# A nanobody against a DUF1353 protein, edit by edit

The target, a DUF1353 domain-containing protein from Alphaproteobacteria: MERFPDELVLRKLNGSEWEVQARFRYWSARLLWWIEVPAGFTTDLASIPWFGRWYVSVDGDHTKAAVVHDYLYTRASAATFPSLTRREADRVFREALRLRGVGPIKTWIMYAAVRIGGGRMYRDE

The starting nanobody: QVQLQESGGGLVQAGGSLRLSCAASERISSDYAMGWFRQGPGKEREFAAAITWRVGATYYADSVKGRFTISRDNDKNTVYLQMNSLKPDDTAVYYCAAGRPSPESPDSSDISYDYWGQGTQVTVSS

Predicted starting complex, target first:
Amino acid sequence: MERFPDELVLRKLNGSEWEVQARFRYWSARLLWWIEVPAGFTTDLASIPWFGRWYVSVDGDHTKAAVVHDYLYTRASAATFPSLTRREADRVFREALRLRGVGPIKTWIMYAAVRIGGGRMYRDE
Amino acid sequence: QVQLQESGGGLVQAGGSLRLSCAASERISSDYAMGWFRQGPGKEREFAAAITWRVGATYYADSVKGRFTISRDNDKNTVYLQMNSLKPDDTAVYYCAAGRPSPESPDSSDISYDYWGQGTQVTVSS
Repeated sequence: MERFPDELVLRKLNGSEWEVQARFRYWSARLLWWIEVPAGFTTDLASIPWFGRWYVSVDGDHTKAAVVHDYLYTRASAATFPSLTRREADRVFREALRLRGVGPIKTWIMYAAVRIGGGRMYRDE
Repeated sequence: QVQLQESGGGLVQAGGSLRLSCAASERISSDYAMGWFRQGPGKEREFAAAITWRVGATYYADSVKGRFTISRDNDKNTVYLQMNSLKPDDTAVYYCAAGRPSPESPDSSDISYDYWGQGTQVTVSS
């Protein structure tokens, strides 16, 4: 059974932003639910920390997980996940990274980065 | 056996609001979702809304998005459907259902529901 059944198709916008071109789904075992990132969603891939981008970016395994995590940080995702905490969103990110085959060291580095850096941006708290 | 009992139906004027409740006879397992379906006169039963028990994730049919709100109270084993801006087309028997979400379902609206309530009538007059 495929937890990431869709291809991720991104279009580069101006600056550092990307736009998701087609519905992109992830089944989260932690949430027991589909996370459905809509077409038109824009992201700067902020869930990939600056030091992780140069460190891990060459293999790209984490890009799908980062898009899901960026989406969960938005107010738009509250329509589906109104009670989702930042901690739970970050744990979903870790789950998705491991599913994508990101090694345990890289996974913990990226997870720690979002735990440290993400609080101000979560759903514009 | 889990039994689901709906309440809160009735007659309301267009533009009005109603709140439906669905109480489960037993504690709901955290791996379940509960949902509302409706069947209008001469129409097929259709999905309206669902909520997962563990995290409170919600999903709505396009026809009710923005007007209906599903919520849950884990302590009371109860799910609620707040229906606002009601239209005559919302007239239907509303059914509560419970089932386990599965990754084999292609999206969140395609859950296999194991348990169903008896239904409650909602009538929206013009």

Residues are numbered sequentially along each chain, not by an antibody scheme. The site spans the target's strand residues R25, W27 and L32 to W34, the adjoining L31, the N-terminus, and the stretch from A79 to S83. Side chains from all three binder CDRs gather around target W33. CDR2 also covers target L31, L32 and F81, while CDR3 reaches M1, R25, W27 and W34.

All structures and effects here are computed, with outcomes judged from interface scores rather than experiments. Each candidate edits the parent sequence, the best binder so far, and is compared with it.

## CDR2 and CDR3 around the tryptophans

P106→L leaves the ranking about where it was. The proline's backbone hydrogen bond to target R25 goes, leucine only grazes target M1 and W34, and binder A33 comes off target W33. The edit is not kept.

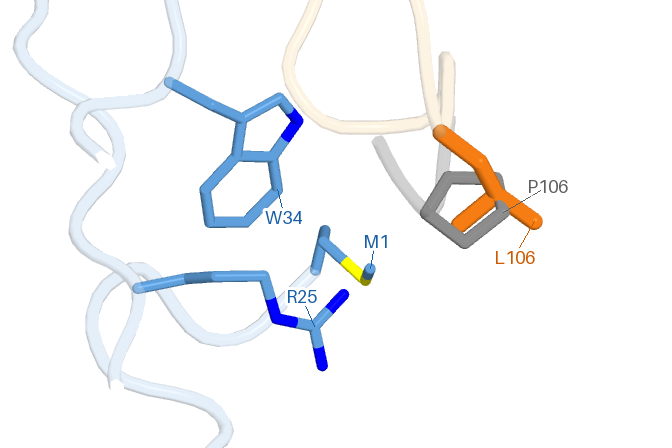
P106→L, with the old side chain gray, the new one orange, and target M1, R25 and W34 blue. Dashes in these pictures mark polar contacts in a single prediction; the text goes by what most predictions agree on, which may be fewer bonds.

T52→Y + V55→A is strongly disfavored by the calculation. In the parent sequence, T52 rests on target W33 and V55 on target L31; the candidate has no reliable modelled placement. Tyrosine may crowd the tryptophan, or alanine may leave the leucine uncovered, but the two effects cannot be separated.

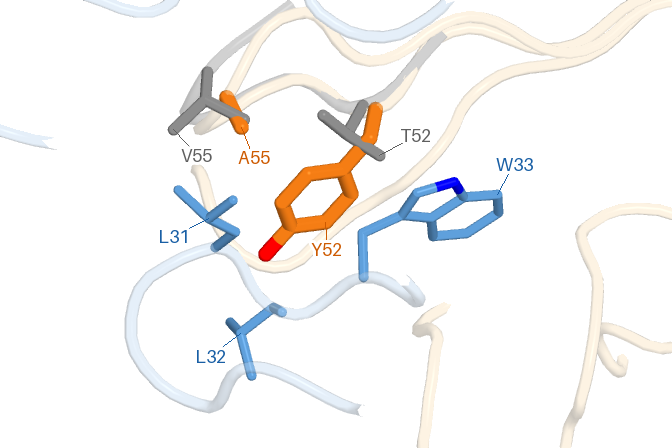
T52→Y + V55→A beside target L31, L32 and W33.

For Y59→L + P103→M, the predicted effect is positive. L59 packs against target W33, which tyrosine only brushed. M103 keeps the proline's contacts with target M1 and W27 and adds R3 and W34, as a long, flexible, nonpolar side chain well might. These gains plausibly outweigh the packing that binder A33 and S108 lose on target W33. Both edits carry forward.

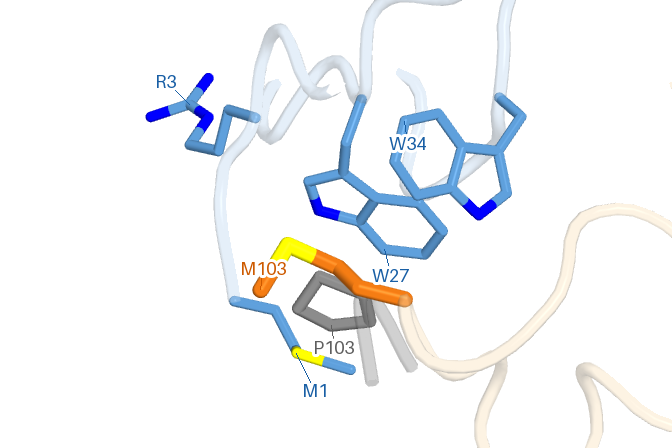
P103→M among target M1, R3, W27 and W34.

A57→S + D110→E ranks far lower, and the complex can no longer be modelled with confidence. Binder A57 lay against target W33 and F81, whereas D110 had no stable partner. A hydroxyl poorly accommodated between aromatic rings is my suspicion, though the glutamate could contribute.

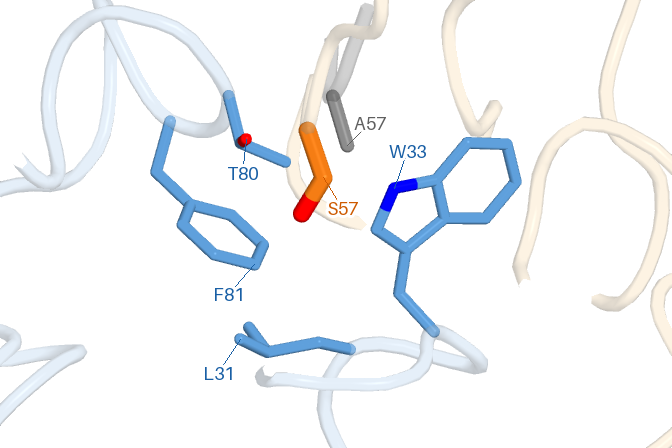
A57→S near target L31, W33, T80 and F81.

G56→S + P106→L is superior by the score and becomes the parent sequence. S56 skims target T80 and P82, as glycine did, and now S83. Position 106 trades packing on target R25 for M1 while keeping W34. Binder D31, V55 and S105 gain packing on target L32, F81 and W33, respectively, and binder A57 leaves W33. Since P106→L alone was neutral earlier, the gain may come from the serine or from the leucine's new surroundings.

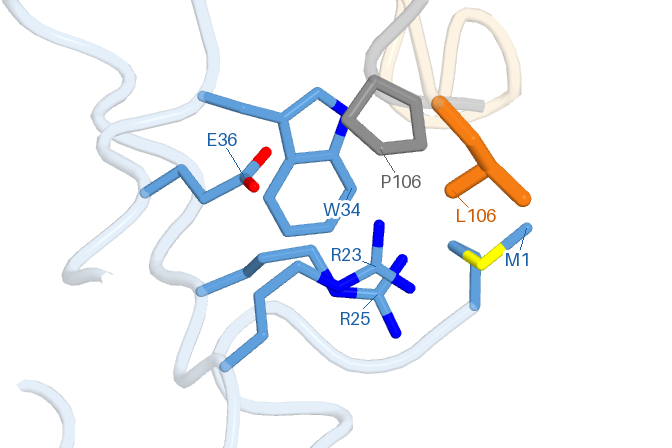
P106→L with target M1, R25, W34 and E36.

## The T80 backbone and the aromatic face

T58→M + L106→P makes no appreciable predicted difference and is set aside. M58 retains the backbone hydrogen bond with target T80 and packing on P82, but loses threonine's bond to the A79 backbone. P106 finds no steady partner, and binder M103 and S105 lose their backbone bonds to target W34. New packing by binder R54 on target L31 and binder A57 on target W33 may compensate.

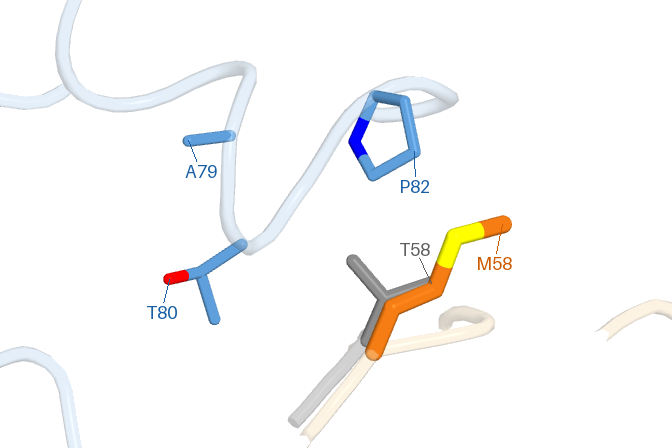
T58→M alongside target A79, T80 and P82.

S30→L + S102→L is expected to hurt a great deal. Before and after, position 30 only grazes target L32, and position 102 target W27 and W34. Binder D31 and S105 lose their packing, while E104 gains some on target M1. These modest shifts do not explain so large a drop.

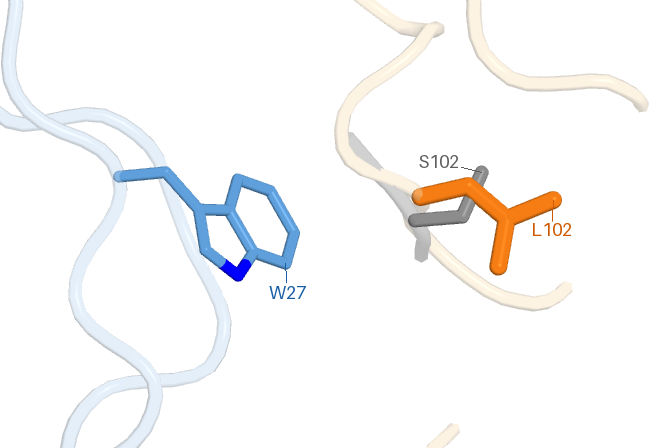
S102→L next to target W27.

With A57→E, the predicted effect is strongly negative. Alanine sat against target F81, and with glutamate no dependable binding arrangement emerges. This aromatic niche probably has little room for a larger or more polar side chain, which would also fit the earlier serine candidate.

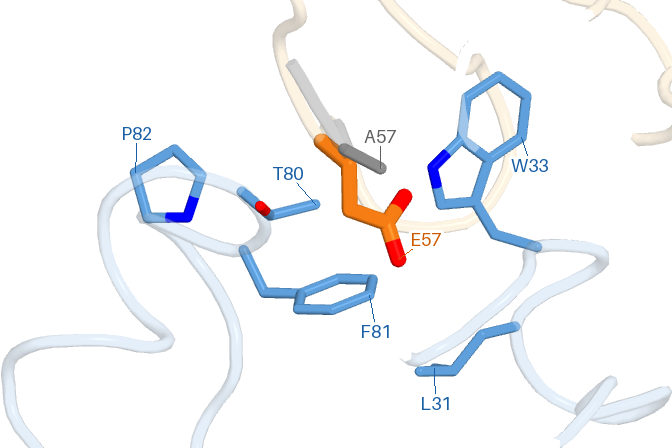
A57→E amid target L31, W33, T80, F81 and P82.

L59→Y + M103→S is far inferior by the score. The restored tyrosine still packs on target W33. S103 keeps target M1 and W27 but gives up R3 and the backbone bond to W34, and binder V55, S105 and L106 each lose some packing. The contacts point toward the shortened side chain at 103, without excluding a cost at 59.

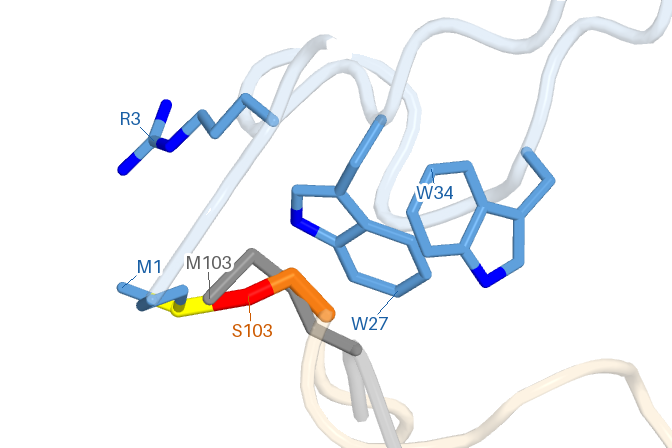
M103→S facing target M1, R3, W27 and W34.

S30→R + S108→A ranks level with the parent sequence, which stays in place. Position 30 loses its faint touch on target L32, and alanine at 108 brushes target W33 just as serine did. Neither serine seems to contribute much in this setting.

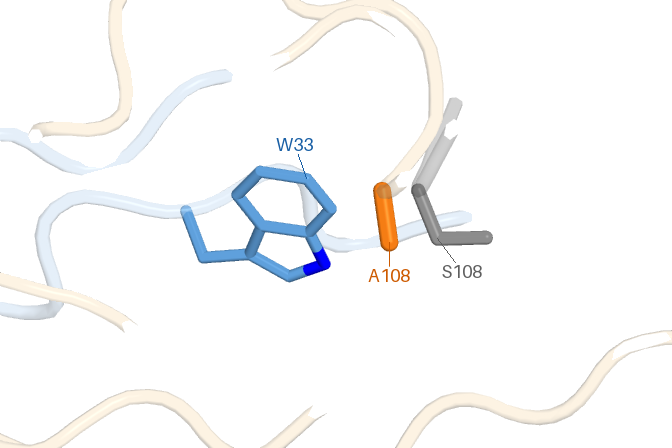
S108→A beside target W33.

The calculation heavily disfavors M103→L + I111→T. L103 packs on target M1, W27 and W34 and keeps its backbone bond, but no longer reaches R3. The smaller, polar T111 loses isoleucine's hold on target W33. Hydrogen bonds from binder T58 to target A79 and binder S105 to target W34 also disappear. Either edit could be responsible.

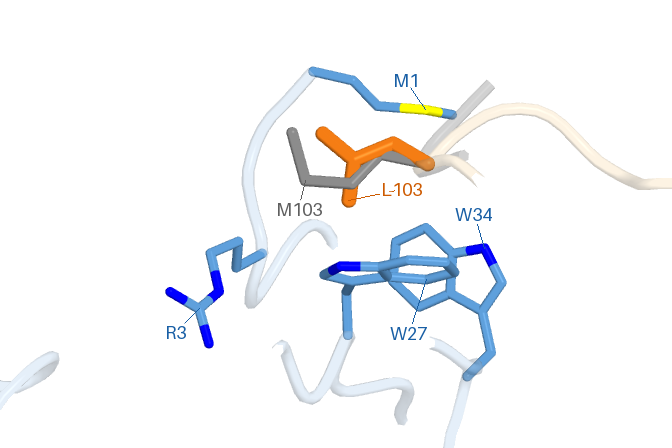
M103→L with target M1, R3, W27 and W34.

T58→F + L106→S ranks much lower. Like methionine, F58 keeps the contacts with target T80 and P82 but lacks a hydroxyl for A79. S106 merely skirts target R25 and W34, where leucine packed on M1 and W34, and binder M103 loses its backbone bond. Because losing the A79 bond and the leucine was tolerated before, the ring's bulk or a serine that loosens CDR3 seems a likelier cause.

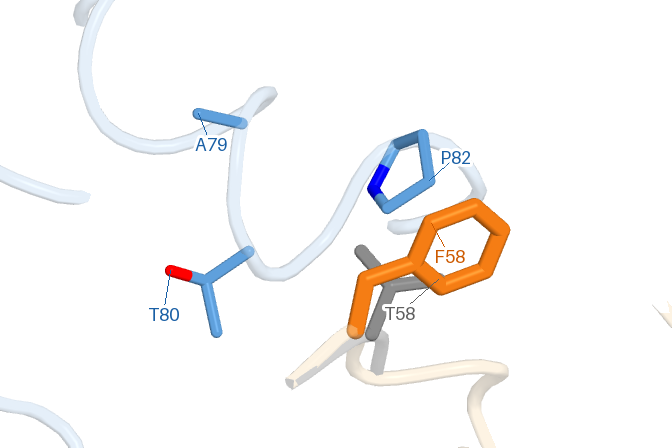
T58→F near target A79, T80 and P82.

## The target segment from L31 to E36

T52→N is favored by the calculation and is carried forward. Threonine has no steady target contact in the parent sequence, whereas asparagine hydrogen-bonds to the backbone of target L31 and packs on W33. Binder A33 and A57 return to target W33 and binder R54 packs on L31, although binder V55, L59 and S105 lose some packing. The amide appears long enough to reach the backbone without the bulk of the tyrosine tried earlier.

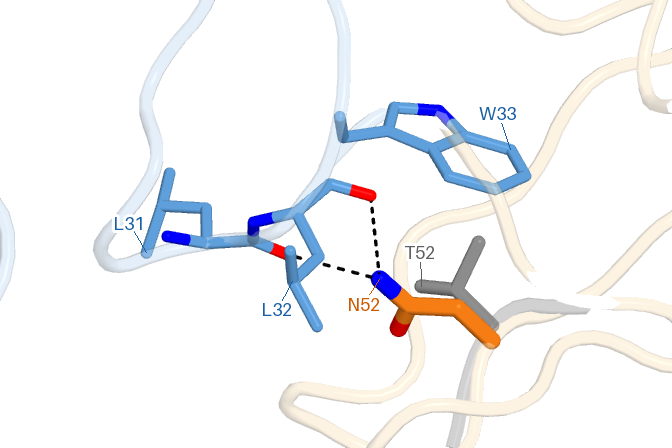
T52→N alongside target L31, L32 and W33.

The predicted effect of D31→R + S105→G is neutral, so neither edit is kept. Arginine lies on target L32 as aspartate did, suggesting that charge matters little there. Glycine gives up serine's hydrogen bonds to target W34, perhaps offset by new packing of binder L59 on target W33 and binder L106 on target W27 and W34.

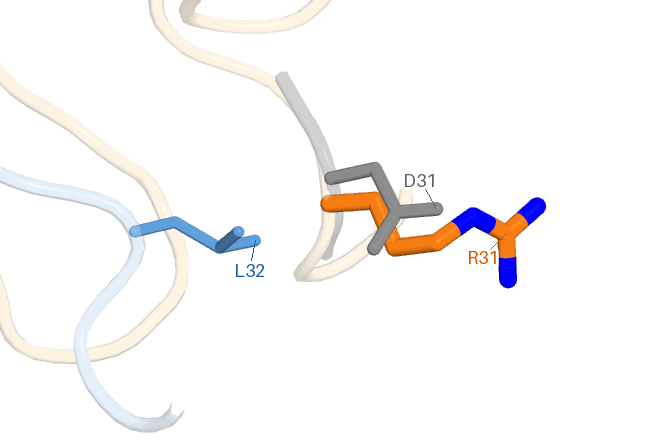
D31→R next to target L32.

D107→I + I111→L ranks lower. I107 replaces a negative charge close to target E36 with packing on M1 and W34, which looks attractive on paper. L111, however, loses isoleucine's contact with target W33, as threonine did. That loss may outweigh the relief of repulsion, though neither edit is tested alone.

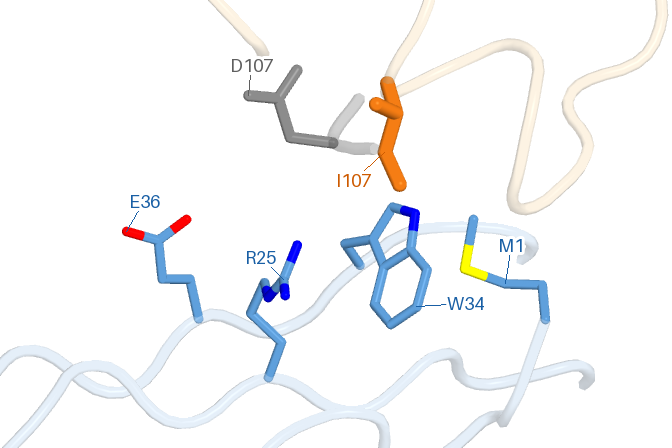
D107→I among target M1, R25, W34 and E36.

## The interface as a whole

The best design carries T52→N + G56→S + Y59→L + P103→M + P106→L. It ranks far higher than the starting nanobody, and its interface is predicted with confidence.

Its sequence: QVQLQESGGGLVQAGGSLRLSCAASERISSDYAMGWFRQGPGKEREFAAAINWRVSATLYADSVKGRFTISRDNDKNTVYLQMNSLKPDDTAVYYCAAGRPSMESLDSSDISYDYWGQGTQVTVSS

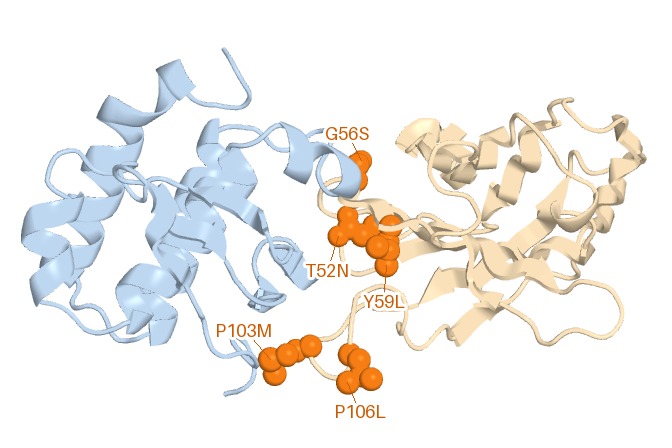
The whole final complex, with the target pale blue, the binder pale orange, and side chains that differ from the start as orange spheres.

The predictions favor a binder that surrounds target W33 with compact, mostly nonpolar side chains, here A33, A57, P101 and I111, and fastens CDR2 to the target backbone through N52, R54 and T58. The clearest lessons come from single edits: asparagine is preferred to threonine at binder position 52, and alanine is much preferred to glutamate at 57.

Paired edits suggest, less firmly, a long, flexible methionine at binder position 103 to span target R3, W27 and W34, and isoleucine at 111, where neither leucine nor threonine holds W33. Binder S56, L59 and L106 belong to favored pairs, but their individual worth is unresolved, while positions 31, 105 and 108 appear tolerant of the replacements tried.

The calculations argue against polarity or charge at binder position 57 and, more tentatively, against aromatic rings at 52 or 58 and shorter side chains at 103. Added hydrophobicity is not enough, as the leucines at 30 and 102 show. What the predictions reward is a close fit to the target's aromatic rings, with polar groups placed where its backbone can bond to them.